Biochemist: The starting design is an antibody Fv against a phage associated protein from Neisseria.

Target: METEYVYHDAVLLKAALAGRVFSLNVWLYPVYYPGGKEVRFEFEGCTDVSVFEHWLRQYAAVCVEDGDDECGLRVEGLAITGREGGLFTARFACDYLPVLRFNFSVLRETV

Starting design: VH: QVQLVQSGAEVKKPGASVKVSCKAFGYTFVSFSIHWVRQAPGQGLEWVGWISTYRGKTNYAQKFQGRVTMTRDTSISTAYMELSRLRSDDTAVYYCARIESGVYALAIWGQGTMVTVSS VL: DIQMTQSPSSVSASVGDRVTIACRASESVNENLNWYQQRPGKAPQLLIYAASDLHSGVPSRFSGSGSGTDFTLTINSLQPEDFATYYCQQDFSYPYTFGGGTKLEIK

Co-folded model of the target and the binder:
Amino acid sequence: METEYVYHDAVLLKAALAGRVFSLNVWLYPVYYPGGKEVRFEFEGCTDVSVFEHWLRQYAAVCVEDGDDECGLRVEGLAITGREGGLFTARFACDYLPVLRFNFSVLRETV
Amino acid sequence: QVQLVQSGAEVKKPGASVKVSCKAFGYTFVSFSIHWVRQAPGQGLEWVGWISTYRGKTNYAQKFQGRVTMTRDTSISTAYMELSRLRSDDTAVYYCARIESGVYALAIWGQGTMVTVSS
Amino acid sequence: DIQMTQSPSSVSASVGDRVTIACRASESVNENLNWYQQRPGKAPQLLIYAASDLHSGVPSRFSGSGSGTDFTLTINSLQPEDFATYYCQQDFSYPYTFGGGTKLEIK
Repeated sequence: METEYVYHDAVLLKAALAGRVFSLNVWLYPVYYPGGKEVRFEFEGCTDVSVFEHWLRQYAAVCVEDGDDECGLRVEGLAITGREGGLFTARFACDYLPVLRFNFSVLRETV
Repeated sequence: QVQLVQSGAEVKKPGASVKVSCKAFGYTFVSFSIHWVRQAPGQGLEWVGWISTYRGKTNYAQKFQGRVTMTRDTSISTAYMELSRLRSDDTAVYYCARIESGVYALAIWGQGTMVTVSS
Repeated sequence: DIQMTQSPSSVSASVGDRVTIACRASESVNENLNWYQQRPGKAPQLLIYAASDLHSGVPSRFSGSGSGTDFTLTINSLQPEDFATYYCQQDFSYPYTFGGGTKLEIK
């Protein structure tokens, strides 16, 4: 499973974990998506939620150091590959942060 | 073809500074951060830090905090690493590196710059 | 900082042998574990990323496994060109850290 979006100059608006659902809100660059387009990715059935603890702490620290408010990190990419047992692996890269890798069972996209 | 090309070898005396350059080719420079990794002769690899080429923000390993300065010039697609107050144990090959799209691990490396610190 | 420990520090083996190199992290790095090959005088080259994914162009005799804290690199049917030093590296958190390396010598 691969996302079909162009991530060039896209911005990560928000990342959050709730239970076993990890979410990313991404603003897609207006040159490729007129008027800009926000896509919310919800990764459901995350098999090891502990992987997010360290990454989210770093994410929060980066936002505080930038001074304010809304933390807009430039997205470098999102790649999804299949795994055994009906699972998928996501790899998410954005500026400032180490690559985030995690396993999940269902991806939902909402606009 | 994506490539990182570094400046030539340097010989320095203790107490001096060195500035190594890393010029990017074949891609949009501001799309990827540049990482710096060093290797003392006969020893392993040590991460020094990274610079966001887009915003210029940096993150340094604690060991180098206060002695290293990473900068970039986006007009010539070049990143720099400057290390000050050199001592003999700073003798190493210094590499710049970048993640590879899709893989998102450090797969694109410069050729390395030997910095020798001797009296 | 997450410390990476490799073993053995060196190994001597014959062409055709199977070699296994271990890497341990001081705390879980999930699957954020990469393996590099470094030939003398050259920059490191990525072999394996995400613990088990083979980088493009790397021969299938190389494989990686593990998750969490314990990882292995395996070379099946060792070839003369596999003489090099091998490093594991975590990219789970900053600072990125490398194992101490394993020098592989071909008899």

How does it sit on the target?

Structural biologist: None of these antibodies has been made or assayed, so all structures and binding effects are predictions. Numbering is sequential along each chain, with no antibody scheme applied.

Heavy-chain CDR-H2 gathers around Tyr96, in a target loop, while heavy-chain Ser33 and Ser52 hydrogen bond to the neighbouring target Asp95. Heavy-chain Tyr104 lies against the target's strands. The light chain covers target Leu97 to Val99 and reaches the helical residues Val51 and His54. Each trial is compared with the template, meaning the best design so far.

Biochemist: What does phenylalanine in place of light-chain Asn32 do?

Structural biologist: It is predicted to diminish binding sharply, so the template stands. This CDR-L1 asparagine hydrogen bonds to the backbone of target Val99. Phenylalanine cannot supply that side-chain bond and needs more room. Either could matter, but the variant has no reliable pose to inspect.

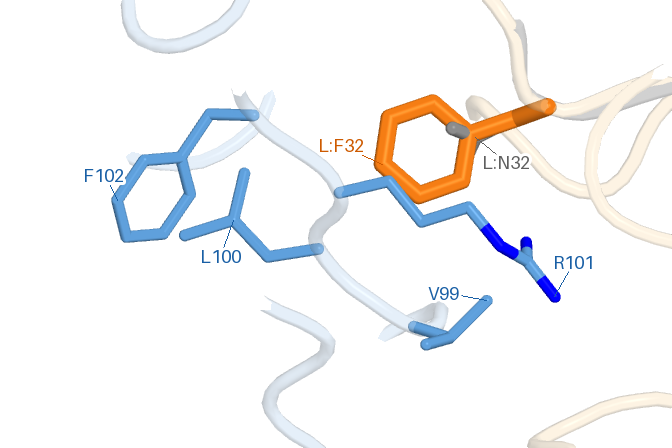
Phenylalanine (orange) in place of light-chain Asn32 (gray), laid onto the template's pose, with target Val99, Leu100, Arg101 and Phe102 in blue. Dashes in these pictures mark polar contacts in a single prediction; the text follows the consensus of the predictions, so the two can differ.

Biochemist: And arginine in place of heavy-chain Ser33?

Structural biologist: That edit is predicted to boost binding, and it enters the template. In CDR-H1, serine hydrogen bonds to target Asp95. The longer, positive arginine forms salt bridges with both Asp95 and Glu76, bonds to the backbone of Cys94 and Leu97, and rests against Asp95 and Tyr96, all on the target. Its own backbone bonds to Glu76, and light-chain Tyr94 gains a bond to the backbone of target Tyr96. Reach and charge together probably suit this acidic patch.

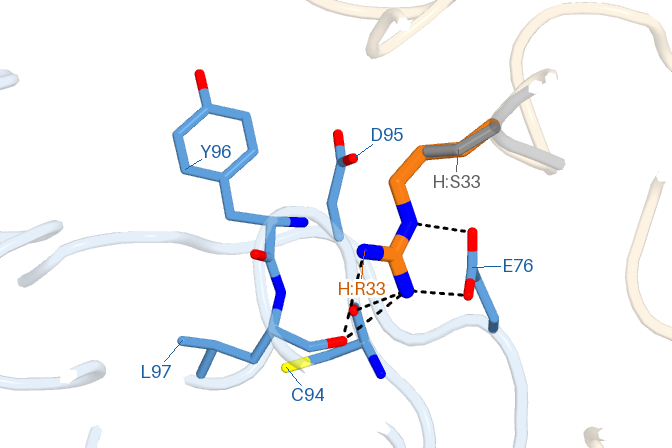
Arginine in place of heavy-chain Ser33, with target Glu76, Cys94, Asp95, Tyr96 and Leu97.

Biochemist: How about isoleucine in place of heavy-chain Lys57?

Structural biologist: Predicted binding is greatly diminished, and lysine stays. From CDR-H2, it pairs with target Glu65 and leans on target Tyr96. The variant cannot be placed with confidence, but a shorter, uncharged side chain would forfeit the salt bridge, which may explain the loss.

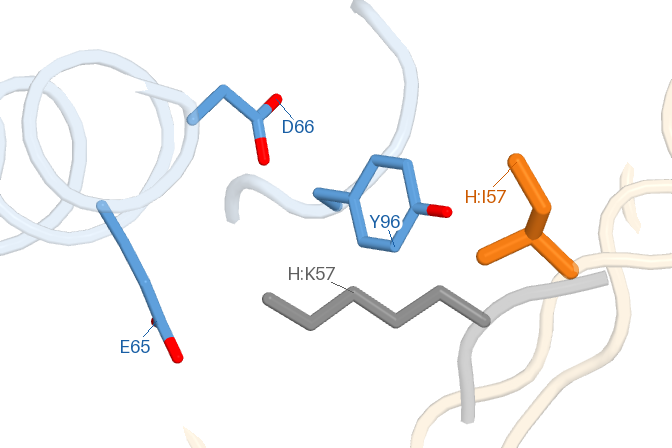
Isoleucine in place of heavy-chain Lys57, with target Glu65, Asp66 and Tyr96.

Biochemist: What comes of tryptophan in place of light-chain Asn32?

Structural biologist: Like phenylalanine, it is predicted to diminish binding severely and is dropped. Again no dependable pose emerges. Both results suggest that a large ring is a poor substitute for the small amide bonded to the backbone of target Val99.

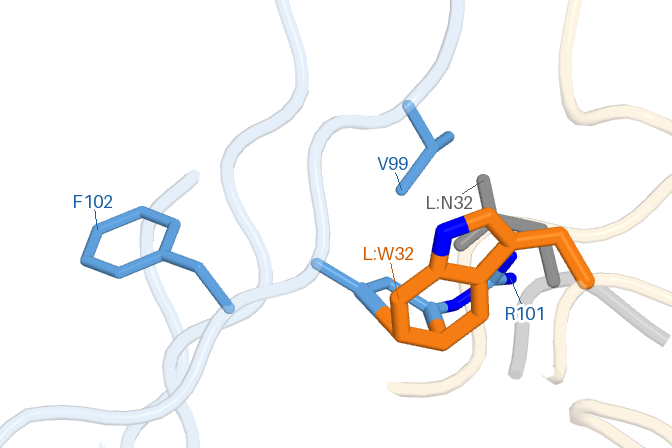
Tryptophan in place of light-chain Asn32, with target Val99, Arg101 and Phe102.

Biochemist: And glutamine in place of light-chain Glu31?

Structural biologist: This is predicted to diminish binding steeply, so the template keeps glutamate. There, the CDR-L1 residue forms salt bridges with target Arg83 and Arg101 and lies against the latter. Glutamine has nearly the same shape but no charge, which points to charge as the cause, although the variant's position is uncertain.

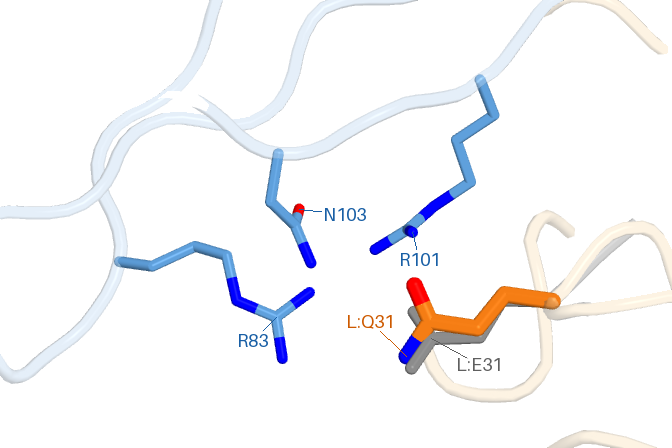
Glutamine in place of light-chain Glu31, laid onto the template's pose, with target Arg83, Arg101 and Asn103.

Biochemist: What about aspartate in place of heavy-chain Ser101?

Structural biologist: Aspartate is predicted to boost binding and is carried forward. The CDR-H3 serine has no consistent contact with the target, and aspartate only grazes target Glu76, itself an acid. The contacts do not explain this gain.

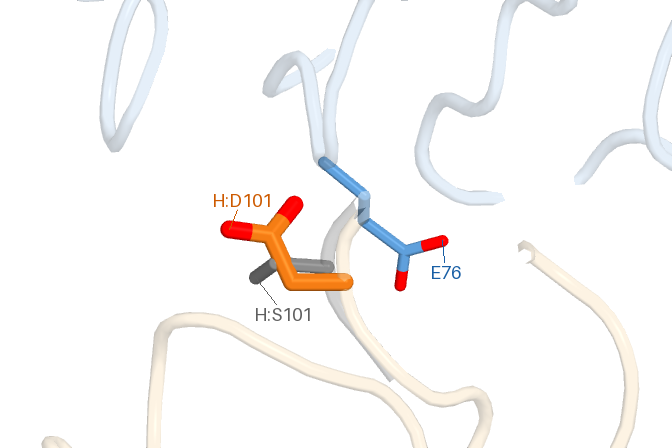
Aspartate in place of heavy-chain Ser101, with target Glu76.

Biochemist: How does isoleucine in place of heavy-chain Arg55 fare?

Structural biologist: It is expected to diminish binding greatly, and arginine remains. This CDR-H2 residue hydrogen bonds to the backbone of target Gly72 and lies along target Tyr96. With isoleucine there is no trustworthy pose. A branched, hydrophobic side chain may be ill suited to a site occupied by a long, flexible, positive one.

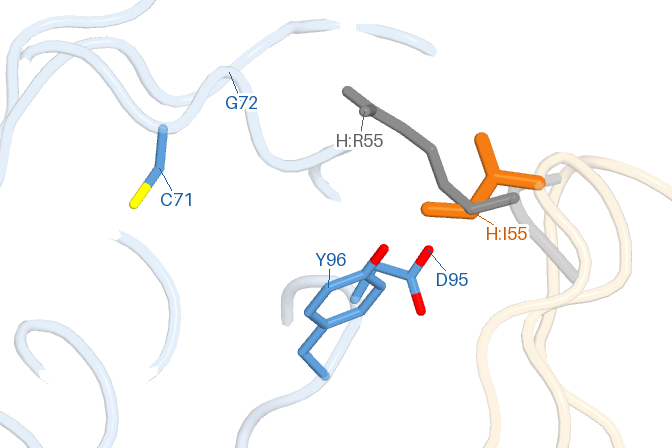
Isoleucine in place of heavy-chain Arg55, laid onto the template's pose, with target Cys71, Gly72, Asp95 and Tyr96.

Biochemist: And leucine in place of light-chain Ser93?

Structural biologist: Much diminished binding is the prediction, so the edit is left out. Serine, in CDR-L3, sits against target His54, and in the starting design also hydrogen bonds to it. Leucine may be too bulky or too nonpolar there, though without a settled pose that remains an inference.

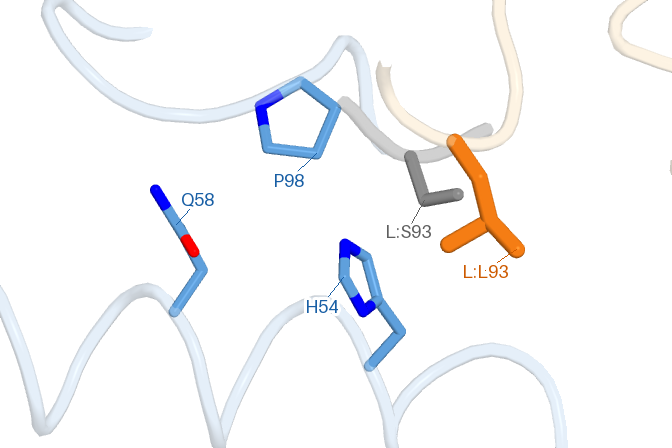
Leucine in place of light-chain Ser93, with target His54, Gln58 and Pro98.

Biochemist: What happens with tyrosine in place of heavy-chain Ser52?

Structural biologist: Tyrosine is predicted to diminish binding markedly, and serine is retained. The CDR-H2 serine hydrogen bonds to target Asp95 while tucked against target Tyr96. Tyrosine also has a hydroxyl, but carries it at the far end of a ring, so it probably overshoots Asp95 and crowds the loop. The modelling finds no convincing placement for this variant.

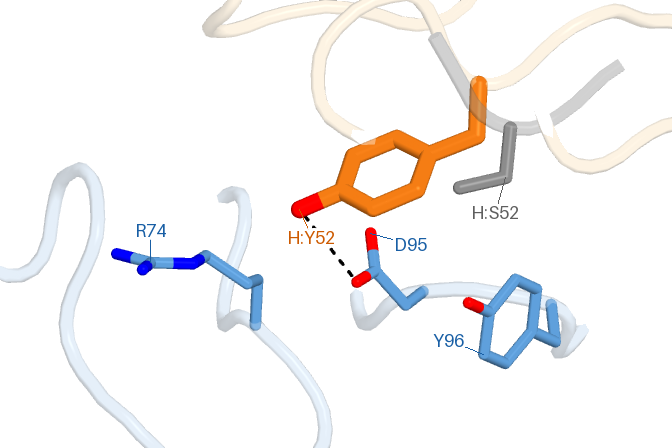
Tyrosine in place of heavy-chain Ser52, with target Arg74, Asp95 and Tyr96.

Biochemist: And valine in place of light-chain Asp91?

Structural biologist: That is predicted to diminish binding heavily, leaving the template unchanged. The CDR-L3 aspartate rests against target Val99. Valine might seem a natural partner for it, yet the variant yields no reliable pose. Aspartate may help shape the antibody's own loops, but its target contact alone does not account for the result.

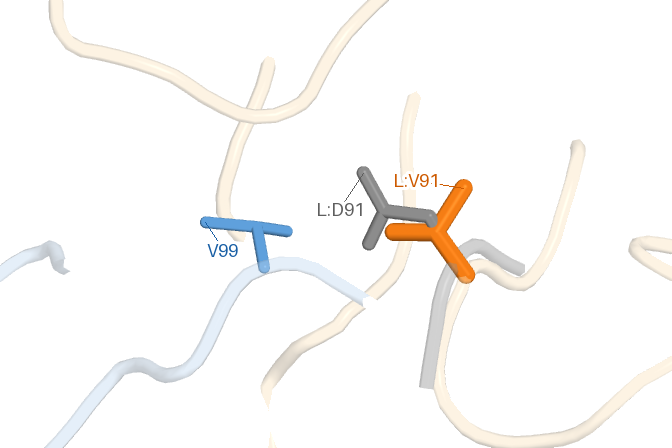
Valine in place of light-chain Asp91, laid onto the template's pose, with target Val99.

Biochemist: What does tyrosine in place of light-chain Asn30 do?

Structural biologist: A boost in binding is predicted, and this variant becomes the template. Asparagine, in CDR-L1, touches target Val51. Tyrosine keeps that contact and also presses against target Ser50 and hydrogen bonds to it. Its larger surface and polar tip plausibly cover this helical stretch better.

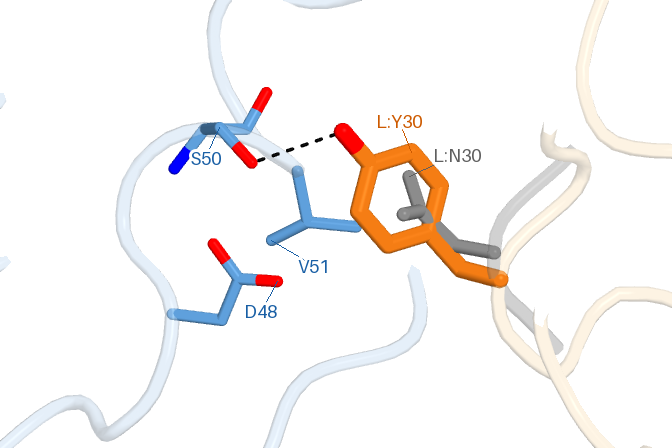
Tyrosine in place of light-chain Asn30, with target Asp48, Ser50 and Val51.

Biochemist: How about threonine in place of heavy-chain Val30?

Structural biologist: Predicted binding is about the same, so valine stays. In the template, this CDR-H1 residue only brushes target Arg74, and the similarly sized threonine makes no lasting contact. Little seems to be at stake in the exchange.

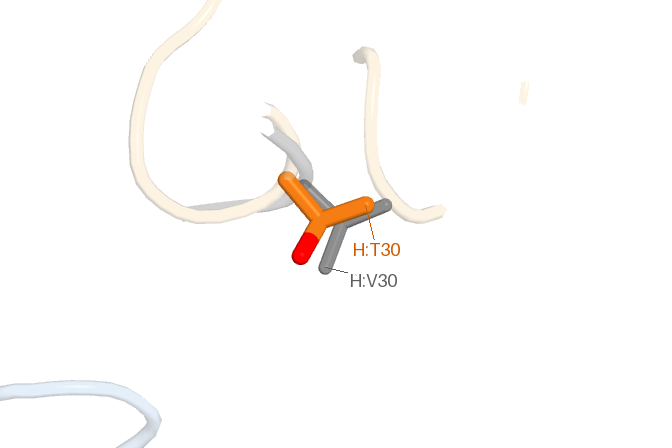
Threonine in place of heavy-chain Val30, with no target residue near enough to draw.

Biochemist: And lysine in place of heavy-chain Arg55?

Structural biologist: It is predicted to leave binding essentially unchanged, and the template keeps arginine. By now arginine has a salt bridge to target Asp66 alongside its Gly72 and Tyr96 contacts. Lysine retains only the contact with Tyr96, and heavy-chain Phe32 also loses touch with target His8. Set beside isoleucine, this suggests that a long, positive side chain matters more than arginine's particular bonds.

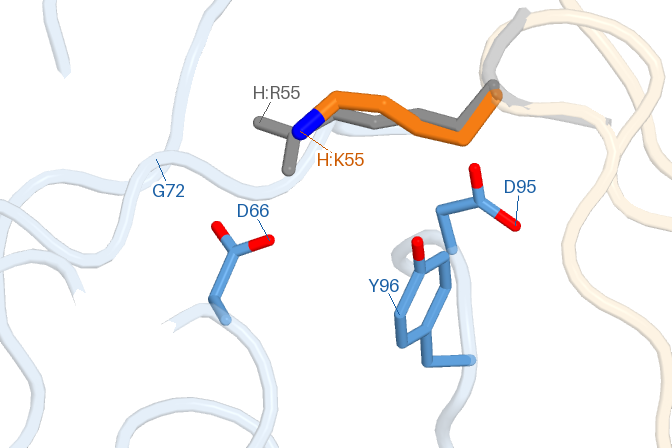
Lysine in place of heavy-chain Arg55, with target Asp66, Gly72, Asp95 and Tyr96.

Biochemist: What comes of asparagine in place of heavy-chain Tyr104?

Structural biologist: The edit is predicted to diminish binding greatly and is not kept. This CDR-H3 tyrosine spreads over target Gly77, Leu78, Ala79, Arg91, Ala93 and Val99, and hydrogen bonds to the Leu78 backbone. The variant adopts a different pose, with asparagine against target Asp95 and Tyr96 and bonded to the backbone of Tyr96 and Leu97. The ring therefore seems to anchor the antibody on the strands in a way a small amide cannot.

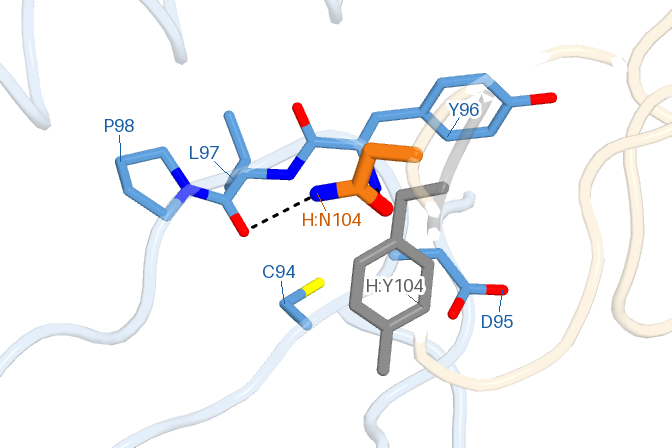
Asparagine in place of heavy-chain Tyr104, with the template laid onto the variant's pose beside target Cys94 to Pro98.

Biochemist: And serine in place of heavy-chain Ala105?

Structural biologist: No appreciable change in binding is predicted, so alanine remains. This CDR-H3 alanine has no regular target partner, whereas serine hydrogen bonds to target Arg101. The new bond may merely repay the cost of taking those polar groups out of water.

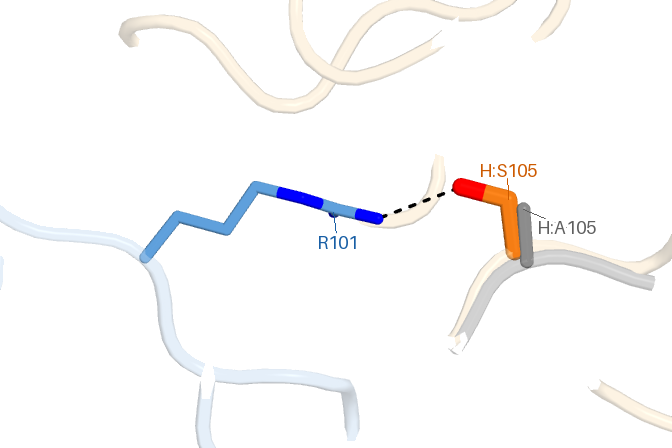
Serine in place of heavy-chain Ala105, with target Arg101.

Biochemist: Which design comes out best overall?

Structural biologist: The one with arginine in place of heavy-chain Ser33, aspartate in place of heavy-chain Ser101 and tyrosine in place of light-chain Asn30. Together these edits are predicted to boost binding greatly over the start, and the interface is modelled with confidence.

Final design: VH: QVQLVQSGAEVKKPGASVKVSCKAFGYTFVSFRIHWVRQAPGQGLEWVGWISTYRGKTNYAQKFQGRVTMTRDTSISTAYMELSRLRSDDTAVYYCARIEDGVYALAIWGQGTMVTVSS VL: DIQMTQSPSSVSASVGDRVTIACRASESVYENLNWYQQRPGKAPQLLIYAASDLHSGVPSRFSGSGSGTDFTLTINSLQPEDFATYYCQQDFSYPYTFGGGTKLEIK

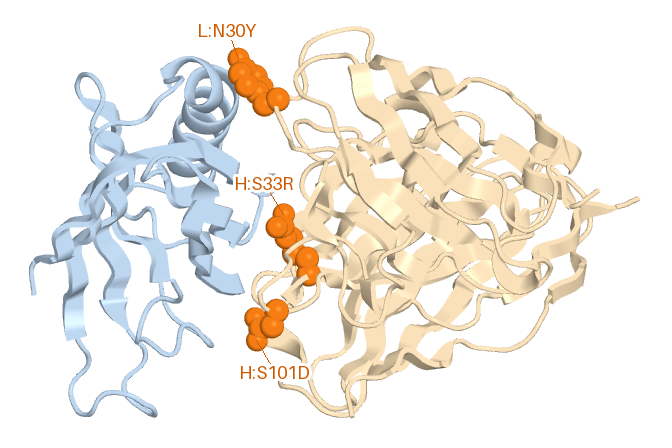
The final complex, with the target pale blue, the antibody pale orange and the side chains that differ from the start as orange spheres.

Biochemist: So what does this target want from a binder?

Structural biologist: Around target Asp95 and Tyr96 and the nearby acids, the predictions favor long, positive heavy-chain side chains: arginine at 33, lysine at 57, and arginine or lysine at 55, with a small serine at 52. They also favor heavy-chain Tyr104 across the strands and, for unclear reasons, heavy-chain Asp101.

On the light chain, they favor tyrosine at 30 against the target's helix, a negative glutamate at 31 facing target Arg101, and the compact, polar Asn32, Asp91 and Ser93.

They argue against neutralizing heavy-chain 55 or 57 or light-chain 31 or 91, adding bulk at heavy-chain 52 or light-chain 32 or 93, and giving up the ring at heavy-chain 104. Conservative edits at heavy-chain 30 and 105 make little predicted difference, even when one adds a hydrogen bond.